Designing a nanobody against the proteasome lid subunit RPN8/RPN11

How can one protein cover oily side chains without stranding the polar groups beside them? This site on Actinomadura RPN8/RPN11 poses that problem twice: on a helical face that mixes W60, F61 and F68 with N57, N65 and D69, and on a loop running from S99 to R104.

The target sequence, which may be one domain of the protein: MLTIERAIVDKIIAHARADHPDEACGIVAGPEGSDRPARFIPMTNAERSPTYHSFDNDEWFRVANEMFDNDEEMIVHYHSHTSTEAYPSRTDLDYLRSSLADPRVHRVIVSTQAPDEVEFRSYLLVDGEPVEEEVQIVESYG

The starting nanobody, the binder: EVQLVESGGGVVQPGGSLRLSCVASRIPVRVFTMAWYRQTPGNQRDWLATIYPSGVTNYADSVKGRFTVSRDNAKNTVYLQMNSLRPEDTALYYCRDIDFDYWGQGTLVTVSS

Computed backbone of the complex, before any changes:
Amino acid sequence: MLTIERAIVDKIIAHARADHPDEACGIVAGPEGSDRPARFIPMTNAERSPTYHSFDNDEWFRVANEMFDNDEEMIVHYHSHTSTEAYPSRTDLDYLRSSLADPRVHRVIVSTQAPDEVEFRSYLLVDGEPVEEEVQIVESYG
Amino acid sequence: EVQLVESGGGVVQPGGSLRLSCVASRIPVRVFTMAWYRQTPGNQRDWLATIYPSGVTNYADSVKGRFTVSRDNAKNTVYLQMNSLRPEDTALYYCRDIDFDYWGQGTLVTVSS
């Protein structure tokens, strides 16, 4: 189950809508070991980053070091689909099944194909397979 | 320029052990996802083990329980401890940075029967 603040969900959806018809991507960082998405980090989609997330390499290098210095980790990776449902594409599945994807990271896919009804879904690796998980939207973590 | 340099390969008898090292330059191994692969002649490179920035590890079924990936941040080095080696473990072993897709040149392991 992904537990996430409404404010962060709204930011992810706003980014996906703003970039439409281009695909958006980014990270929500949180305290190490917490499983608690806390800091929204939109990223530049570089298309030609085939090994991890289509992130711009210089940006990812900077953000990754910043998260490490702040005792944070990636809690959520998100990206959007602009003409298909919020379900992993074949390319997404190839990466997720590669054993190179961190099994602790929640994989959020947002679909903007229906502009009036944006889909927001989350997947977690279970025994190397991406499985859709429940999303619990909260106003605050307490 | 980022460089990954593997070492520690050699000839070992079945049942023996080796520890491979991968020394990285210009990228801190603690921050990025690092992995080990191996390749036999005429085949593609096979994934063996991954270590994530968090320290979580993941292994291919063929080596789980026999191989251990670890790292030493002070030496900027990733290790692959290989125990209970078998003739089928004979291969060229590579270290890879997953985040930027850098590869080392490999270190040869031969398990002679």
């Amino acid at each position: 189950m992904l537990t996430i603040e409404r404010a962060i969900v709204d930011k992810i959806i706003a980014h996906a809508r703003a970039d439409h018809p281009d695909e958006a991507c980014g990270i929500v960082a949180g305290p190490e070991g917490s499983d608690r998405p806390a800091r929204f980090i939109p990223m530049t989609n570089a298309e030609r980053s085939p090994t991890y997330h289509s992130f711009d390499n210089d940006e990812w290098f900077r953000v990754a070091n910043e998260m490490f210095d702040n005792d944070e980790e990636m809690i959520v990776h998100y990206h959007s689909h602009t003409s298909t449902e919020a379900y992993p594409s074949r390319t997404d599945l190839d990466y997720l099944r590669s054993s190179l994807a961190d099994p602790r990271v929640h994989r959020v896919i947002v679909s903007t194909q229906a502009p009036d009804e944006v889909e927001f879904r989350s997947y977690l690796l279970v025994d190397g397979e991406p499985v859709e998980e429940e999303v619990q939207i909260v106003e605050s973590y307490g | 320029e980022v460089q990954l340099v593997e070492s520690g390969g050699g000839v070992v008898q079945p049942g023996g052990s080796l520890r491979l090292s991968c020394v990285a330059s210009r990228i801190p191994v603690r921050v990025f996802t690092m992995a080990w692969y191996r390749q036999t002649p005429g085949n593609q490179r096979d994934w063996l083990a991954t270590i994530y920035p968090s320290g979580v590890t993941n292994y291919a079924d063929s080596v789980k329980g026999r191989f251990t990936v670890s790292r030493d941040n002070a030496k900027n080095t990733v290790y692959l401890q290989m125990n209970s080696l078998r003739p089928e473990d004979t291969a060229l072993y590579y270290c890879r940075d997953i985040d930027f897709d850098y590869w080392g040149q490999g270190t040869l392991v031969t398990v002679s029967s």

All structures and outcomes here are computed, not measured, with each design judged at its predicted interface. Each mutant is compared with the parent sequence, the best design so far. Numbering is sequential along each chain and follows no antibody scheme.

1. Problem: Binder F100, in CDR3, rests against target N57, W60 and F61. What does the replacement F100->Q do? Solution: It is predicted to be severely damaging. The model finds no reliable placement for the mutant, so there are no new contacts to read. A flexible amide is probably a poor substitute for a ring beside aromatic neighbors.

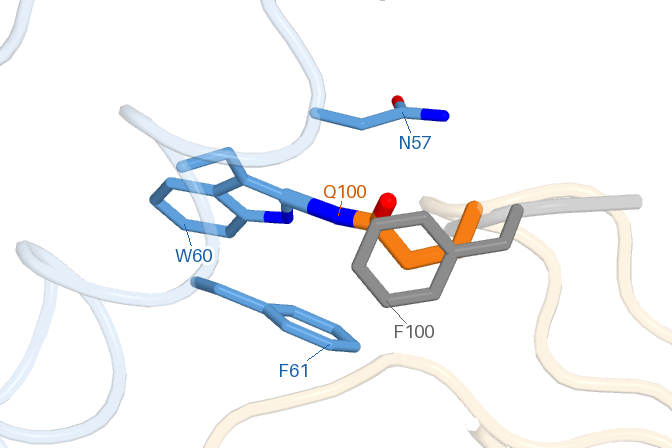
Binder F100->Q near target N57, W60 and F61, with the old side chain gray, the new one orange and target residues blue. Throughout, dashed lines are the polar contacts of just the one model drawn; only those that persist from model to model count as bonds in the text.

2. Problem: Binder Y52, in CDR2, hydrogen-bonds to the backbone of target S99 and A101 and lies along L100 through P103. How does Y52->F fare? Solution: The mutant is more likely to bind, by the model, and becomes the parent sequence. F52 gives up the hydrogen bonds but keeps the packing, while binder N58 now bonds to the target S99 backbone. The ring apparently matters more than its hydroxyl.

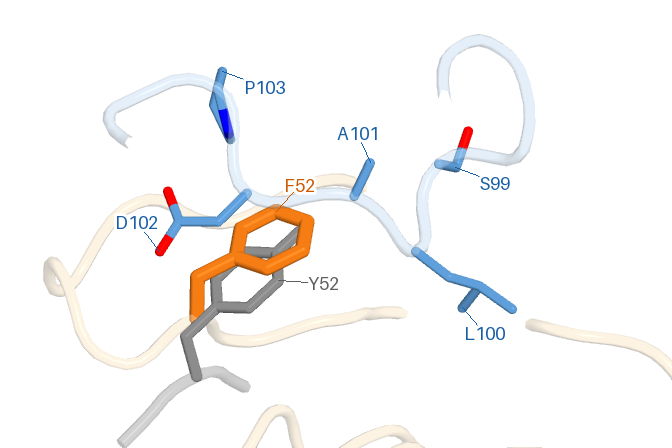
Binder Y52->F beside target S99 through P103.

3. Problem: Binder I27, in CDR1, leans on target F61. What follows from I27->F? Solution: The replacement is predicted to be tolerated, without gain, and is not kept. The ring only grazes F61. Binder F32 reaches F61 and the binder D99 backbone bonds to target T51, but binder V2 and P28 lose target F61 and F68, respectively. These shifts may cancel.

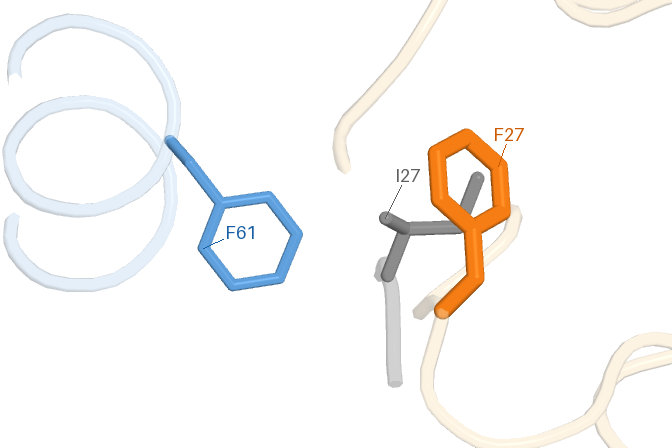
Binder I27->F near target F61.

4. Problem: Binder V31, in CDR1, touches target A64 and F68. What is expected of V31->Y? Solution: The change is computed to be neutral, so the parent sequence stays. Y31 retains F68 but not A64, and binder V2, P28 and R30 lose their helix packing. The larger side chain seems to redistribute contact without improving it.

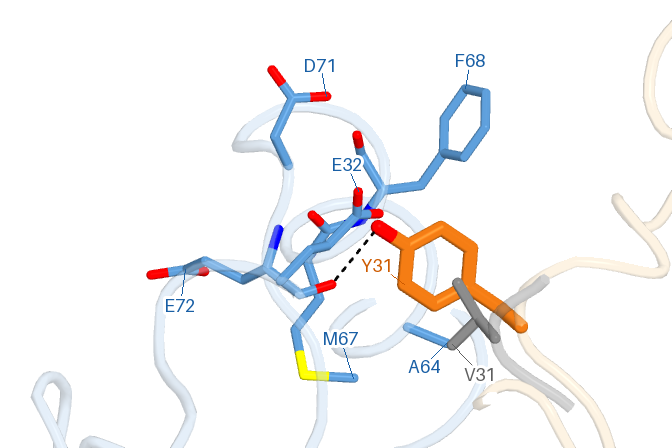
Binder V31->Y with target residues including A64, M67 and F68.

5. Problem: Binder D99, in CDR3, hydrogen-bonds to target W60. What happens with D99->S? Solution: This mutant is less likely to bind, by the model, and is dropped. Serine merely brushes target H53 and W60, and binder V2 leaves F61. Aspartate probably has the reach and acceptor geometry to meet the tryptophan's ring NH.

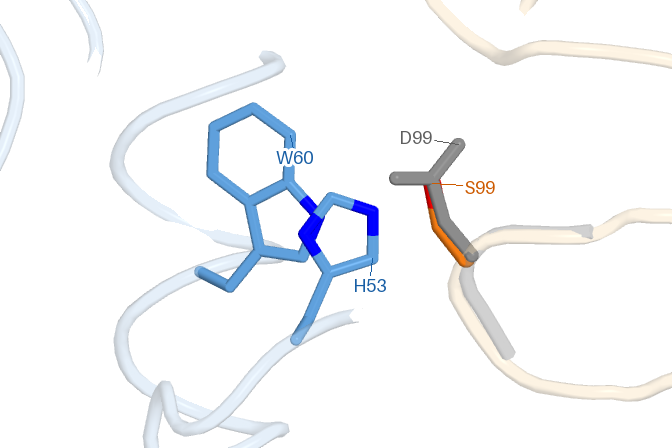
Binder D99->S near target H53 and W60.

6. Problem: Binder F100 sits against target N57, W60 and F61. How does F100->N compare? Solution: It is computed to be strongly unfavorable and is discarded. Asparagine keeps only the F61 contact, suggesting that a small polar group cannot cover this aromatic patch.

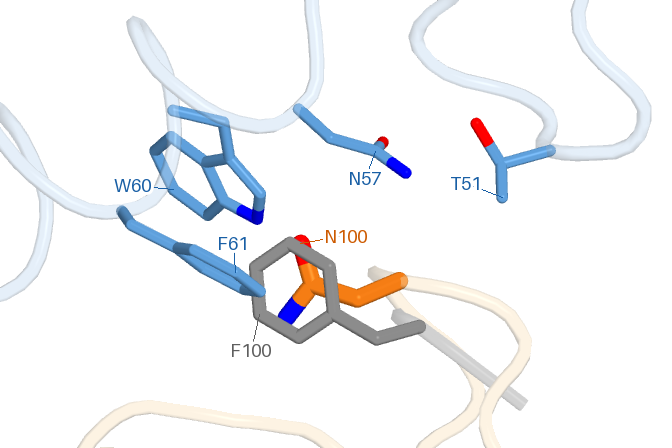
Binder F100->N with target T51, N57, W60 and F61.

7. Problem: Binder T50, in CDR2, hydrogen-bonds to the target S99 backbone. What does T50->Y bring? Solution: The replacement is predicted to be very damaging, and threonine stays. Y50 presses on target S99 and L100 but loses the backbone bond. Binder N58 also loses its backbone bond, bonding to the S99 side chain instead. The bulky ring likely disrupts a close polar fit.

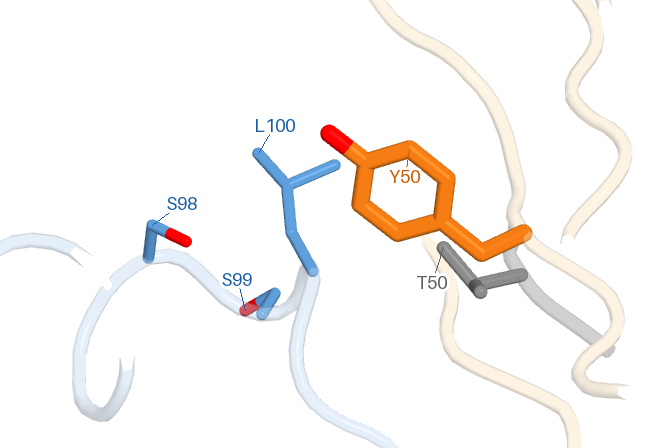
Binder T50->Y beside target S98, S99 and L100.

8. Problem: The ring of binder F100 meets target N57, W60 and F61. What is the effect of F100->Y? Solution: The model makes this mutant less likely to bind, so it is set aside. Tyrosine keeps the packing and adds hydrogen bonds to the target N57 and F61 backbone, while binder R26 gains contact with F61. The contacts do not explain the decline, though burying a hydroxyl may cost more than those bonds repay.

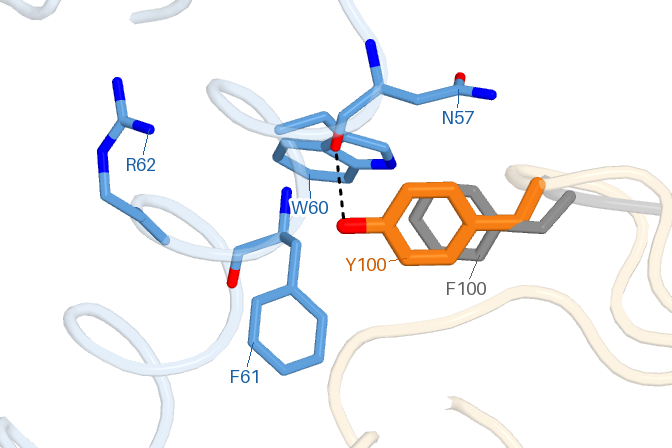
Binder F100->Y with target N57, W60, F61 and R62.

9. Problem: Binder F52 lies along target L100, A101, D102 and P103. How does F52->R fare? Solution: It is computed to be highly unfavorable and is not retained. No trustworthy arrangement of the complex emerges. Despite the nearby target D102, this position seems to need a flat ring, which both tyrosine and phenylalanine supply.

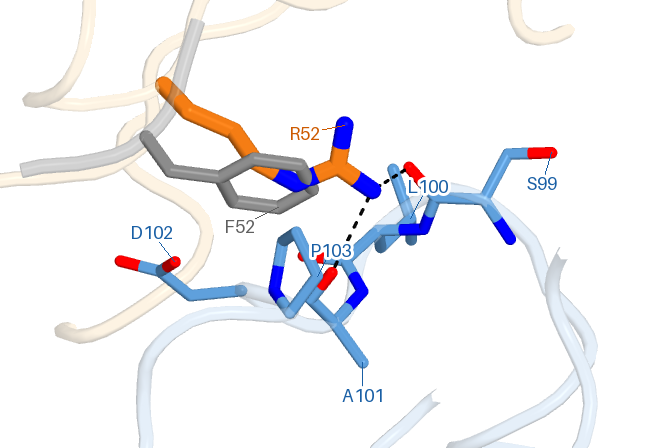
Binder F52->R beside target S99 through P103.

10. Problem: Binder F32, in CDR1, contacts target W60 and A64. What comes of F32->G? Solution: Glycine is predicted to be tolerated, leaving the parent sequence unchanged. It makes no lasting contact, but binder I27 reaches target A64 and binder P28 reaches N65. Neighboring residues may compensate for the missing ring.

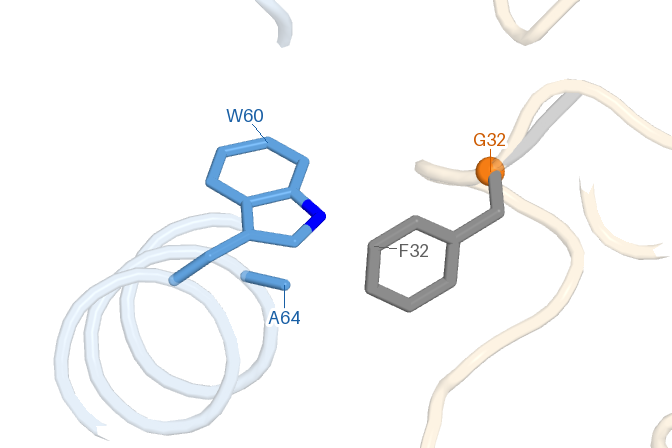
Binder F32->G near target W60 and A64.

11. Problem: Binder F100 still contacts target N57, W60 and F61. What does F100->Q do now that the parent sequence carries F52? Solution: It is predicted to be damaging, though less severely than in mutant 1, and is dropped. Glutamine touches only W60, again suggesting that an amide covers this patch poorly.

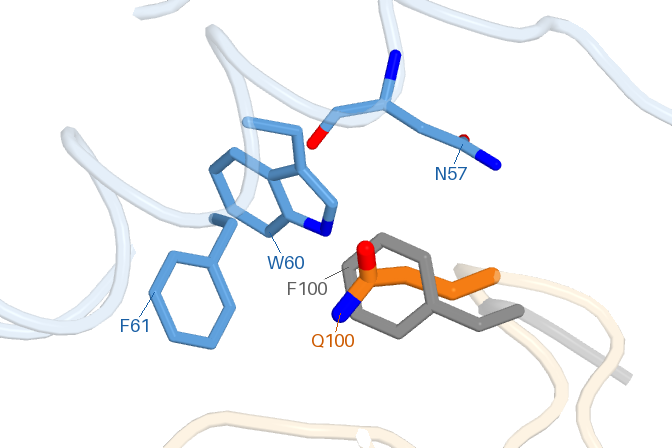
Binder F100->Q with target N57, W60 and F61.

12. Problem: Binder R30, in CDR1, forms a salt bridge with target E32 and rests on F68. What results from R30->A? Solution: The replacement is predicted to be advantageous and enters the parent sequence. Alanine loses the salt bridge but still touches F68. Binder F32 gains target F61, while binder V2 and P28 lose F61 and F68, respectively. These contacts offer no clear explanation, though an exposed salt bridge can be worth little in water.

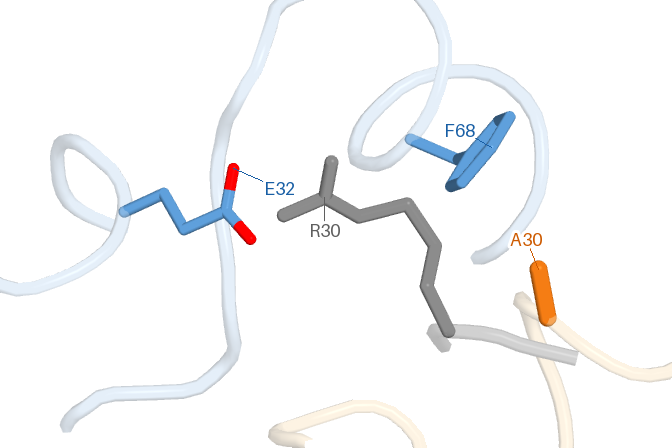
Binder R30->A near target E32 and F68.

13. Problem: Binder P28, in CDR1, now sits against target F61. What does P28->R do? Solution: This change is computed to be favorable and is carried forward. Arginine hydrogen-bonds to target N65, lies against F68 and forms a salt bridge with D69. Its long hydrocarbon stem and charged tip plausibly suit this mixed end of the helix.

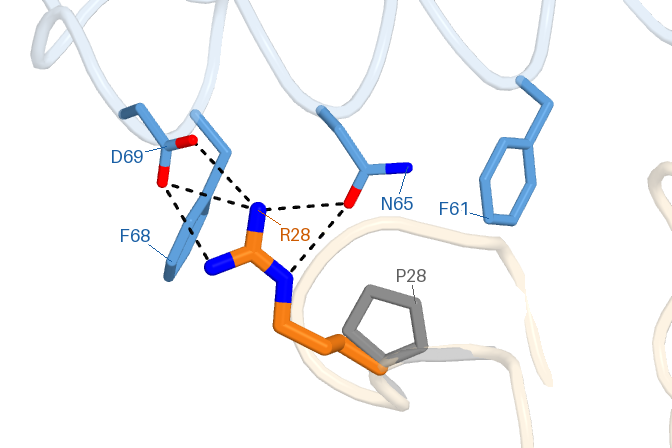
Binder P28->R with target F61, N65, F68 and D69.

14. Problem: Binder F32 now contacts target W60, F61 and A64. How does F32->E compare? Solution: By the model, the mutant is far less likely to bind, and it is discarded. Glutamate scarcely reaches W60, and binder D99 loses its hydrogen bond to that residue. Since glycine is tolerated in an earlier parent sequence, the likely trouble is a charge against a nonpolar surface, more than the missing ring.

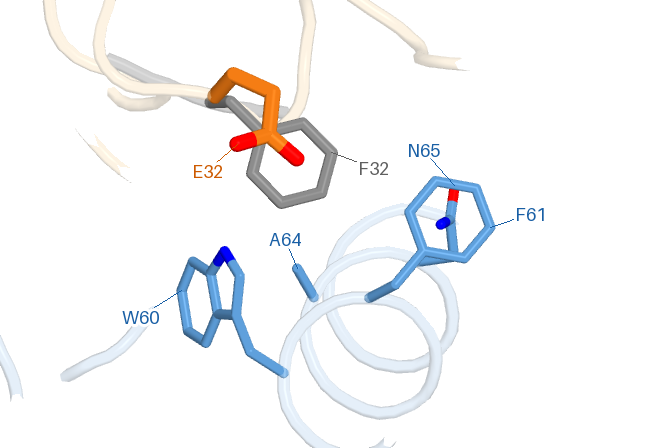
Binder F32->E near target W60, F61, A64 and N65.

15. Problem: Binder N58, in CDR2, hydrogen-bonds to the target S99 backbone. What follows from N58->I? Solution: The replacement is predicted to be tolerated but is no improvement, so asparagine stays. Isoleucine nestles against S99, and that packing may offset the lost bond.

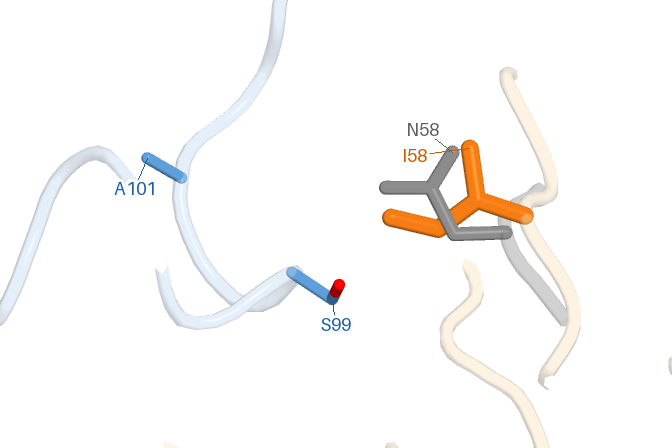
Binder N58->I near target S99 and A101.

16. Problem: Binder D99 touches and hydrogen-bonds to target W60, while its backbone bonds to target T51. What is the effect of D99->R? Solution: It is computed to be unfavorable and is not kept. Arginine contacts target H53 and W60 and bonds to N57 and the F55 backbone. However, the original hydrogen bonds disappear, and binder F32 leaves W60. As with serine, losing the bond to W60 is a plausible cause.

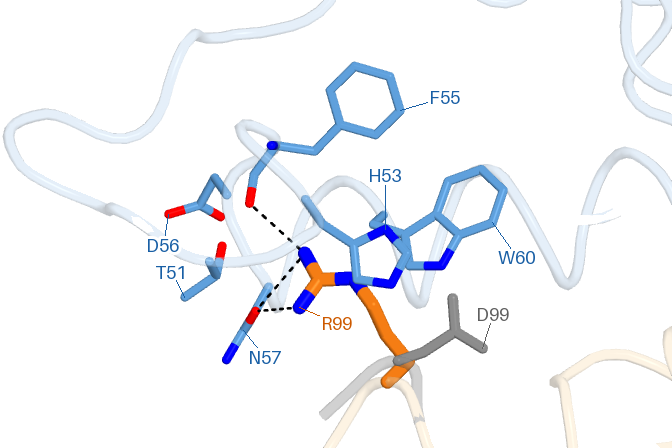
Binder D99->R with target T51, H53, F55, N57 and W60.

The best design overall combines Y52->F, R30->A and P28->R. By the model, it is far more likely to bind than the start, and its interface is predicted with confidence.

The final sequence: EVQLVESGGGVVQPGGSLRLSCVASRIRVAVFTMAWYRQTPGNQRDWLATIFPSGVTNYADSVKGRFTVSRDNAKNTVYLQMNSLRPEDTALYYCRDIDFDYWGQGTLVTVSS

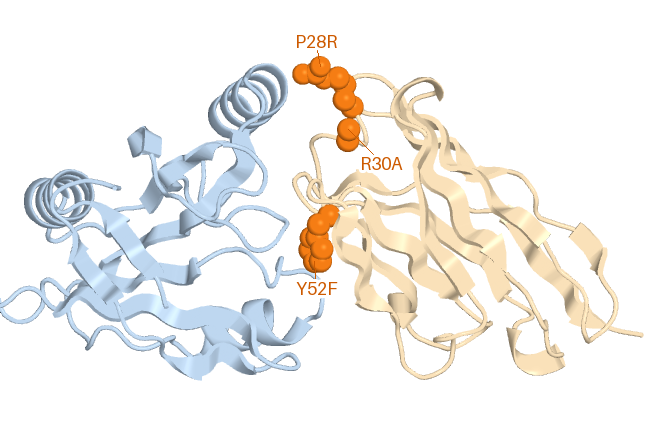
The final complex, with the target pale blue, the binder pale orange and side chains that differ from the start as orange spheres.

For this target, the predictions favor phenylalanine at binder position 100, against target W60 and F61, and at binder position 52, along the target's L100 to P103 loop. They also favor specific polar partners: binder D99 for target W60, a compact binder T50 for the target S99 backbone, and binder R28 for target N65 and D69. Alanine is preferred to arginine at binder position 30, while positions 27, 31 and 58 tolerate the alternatives tried. On the binder, the predictions argue against amides or tyrosine at 100, arginine at 52, a bulky ring at 50, serine or arginine at 99, and a negative charge at 32, even though the ring there appears dispensable.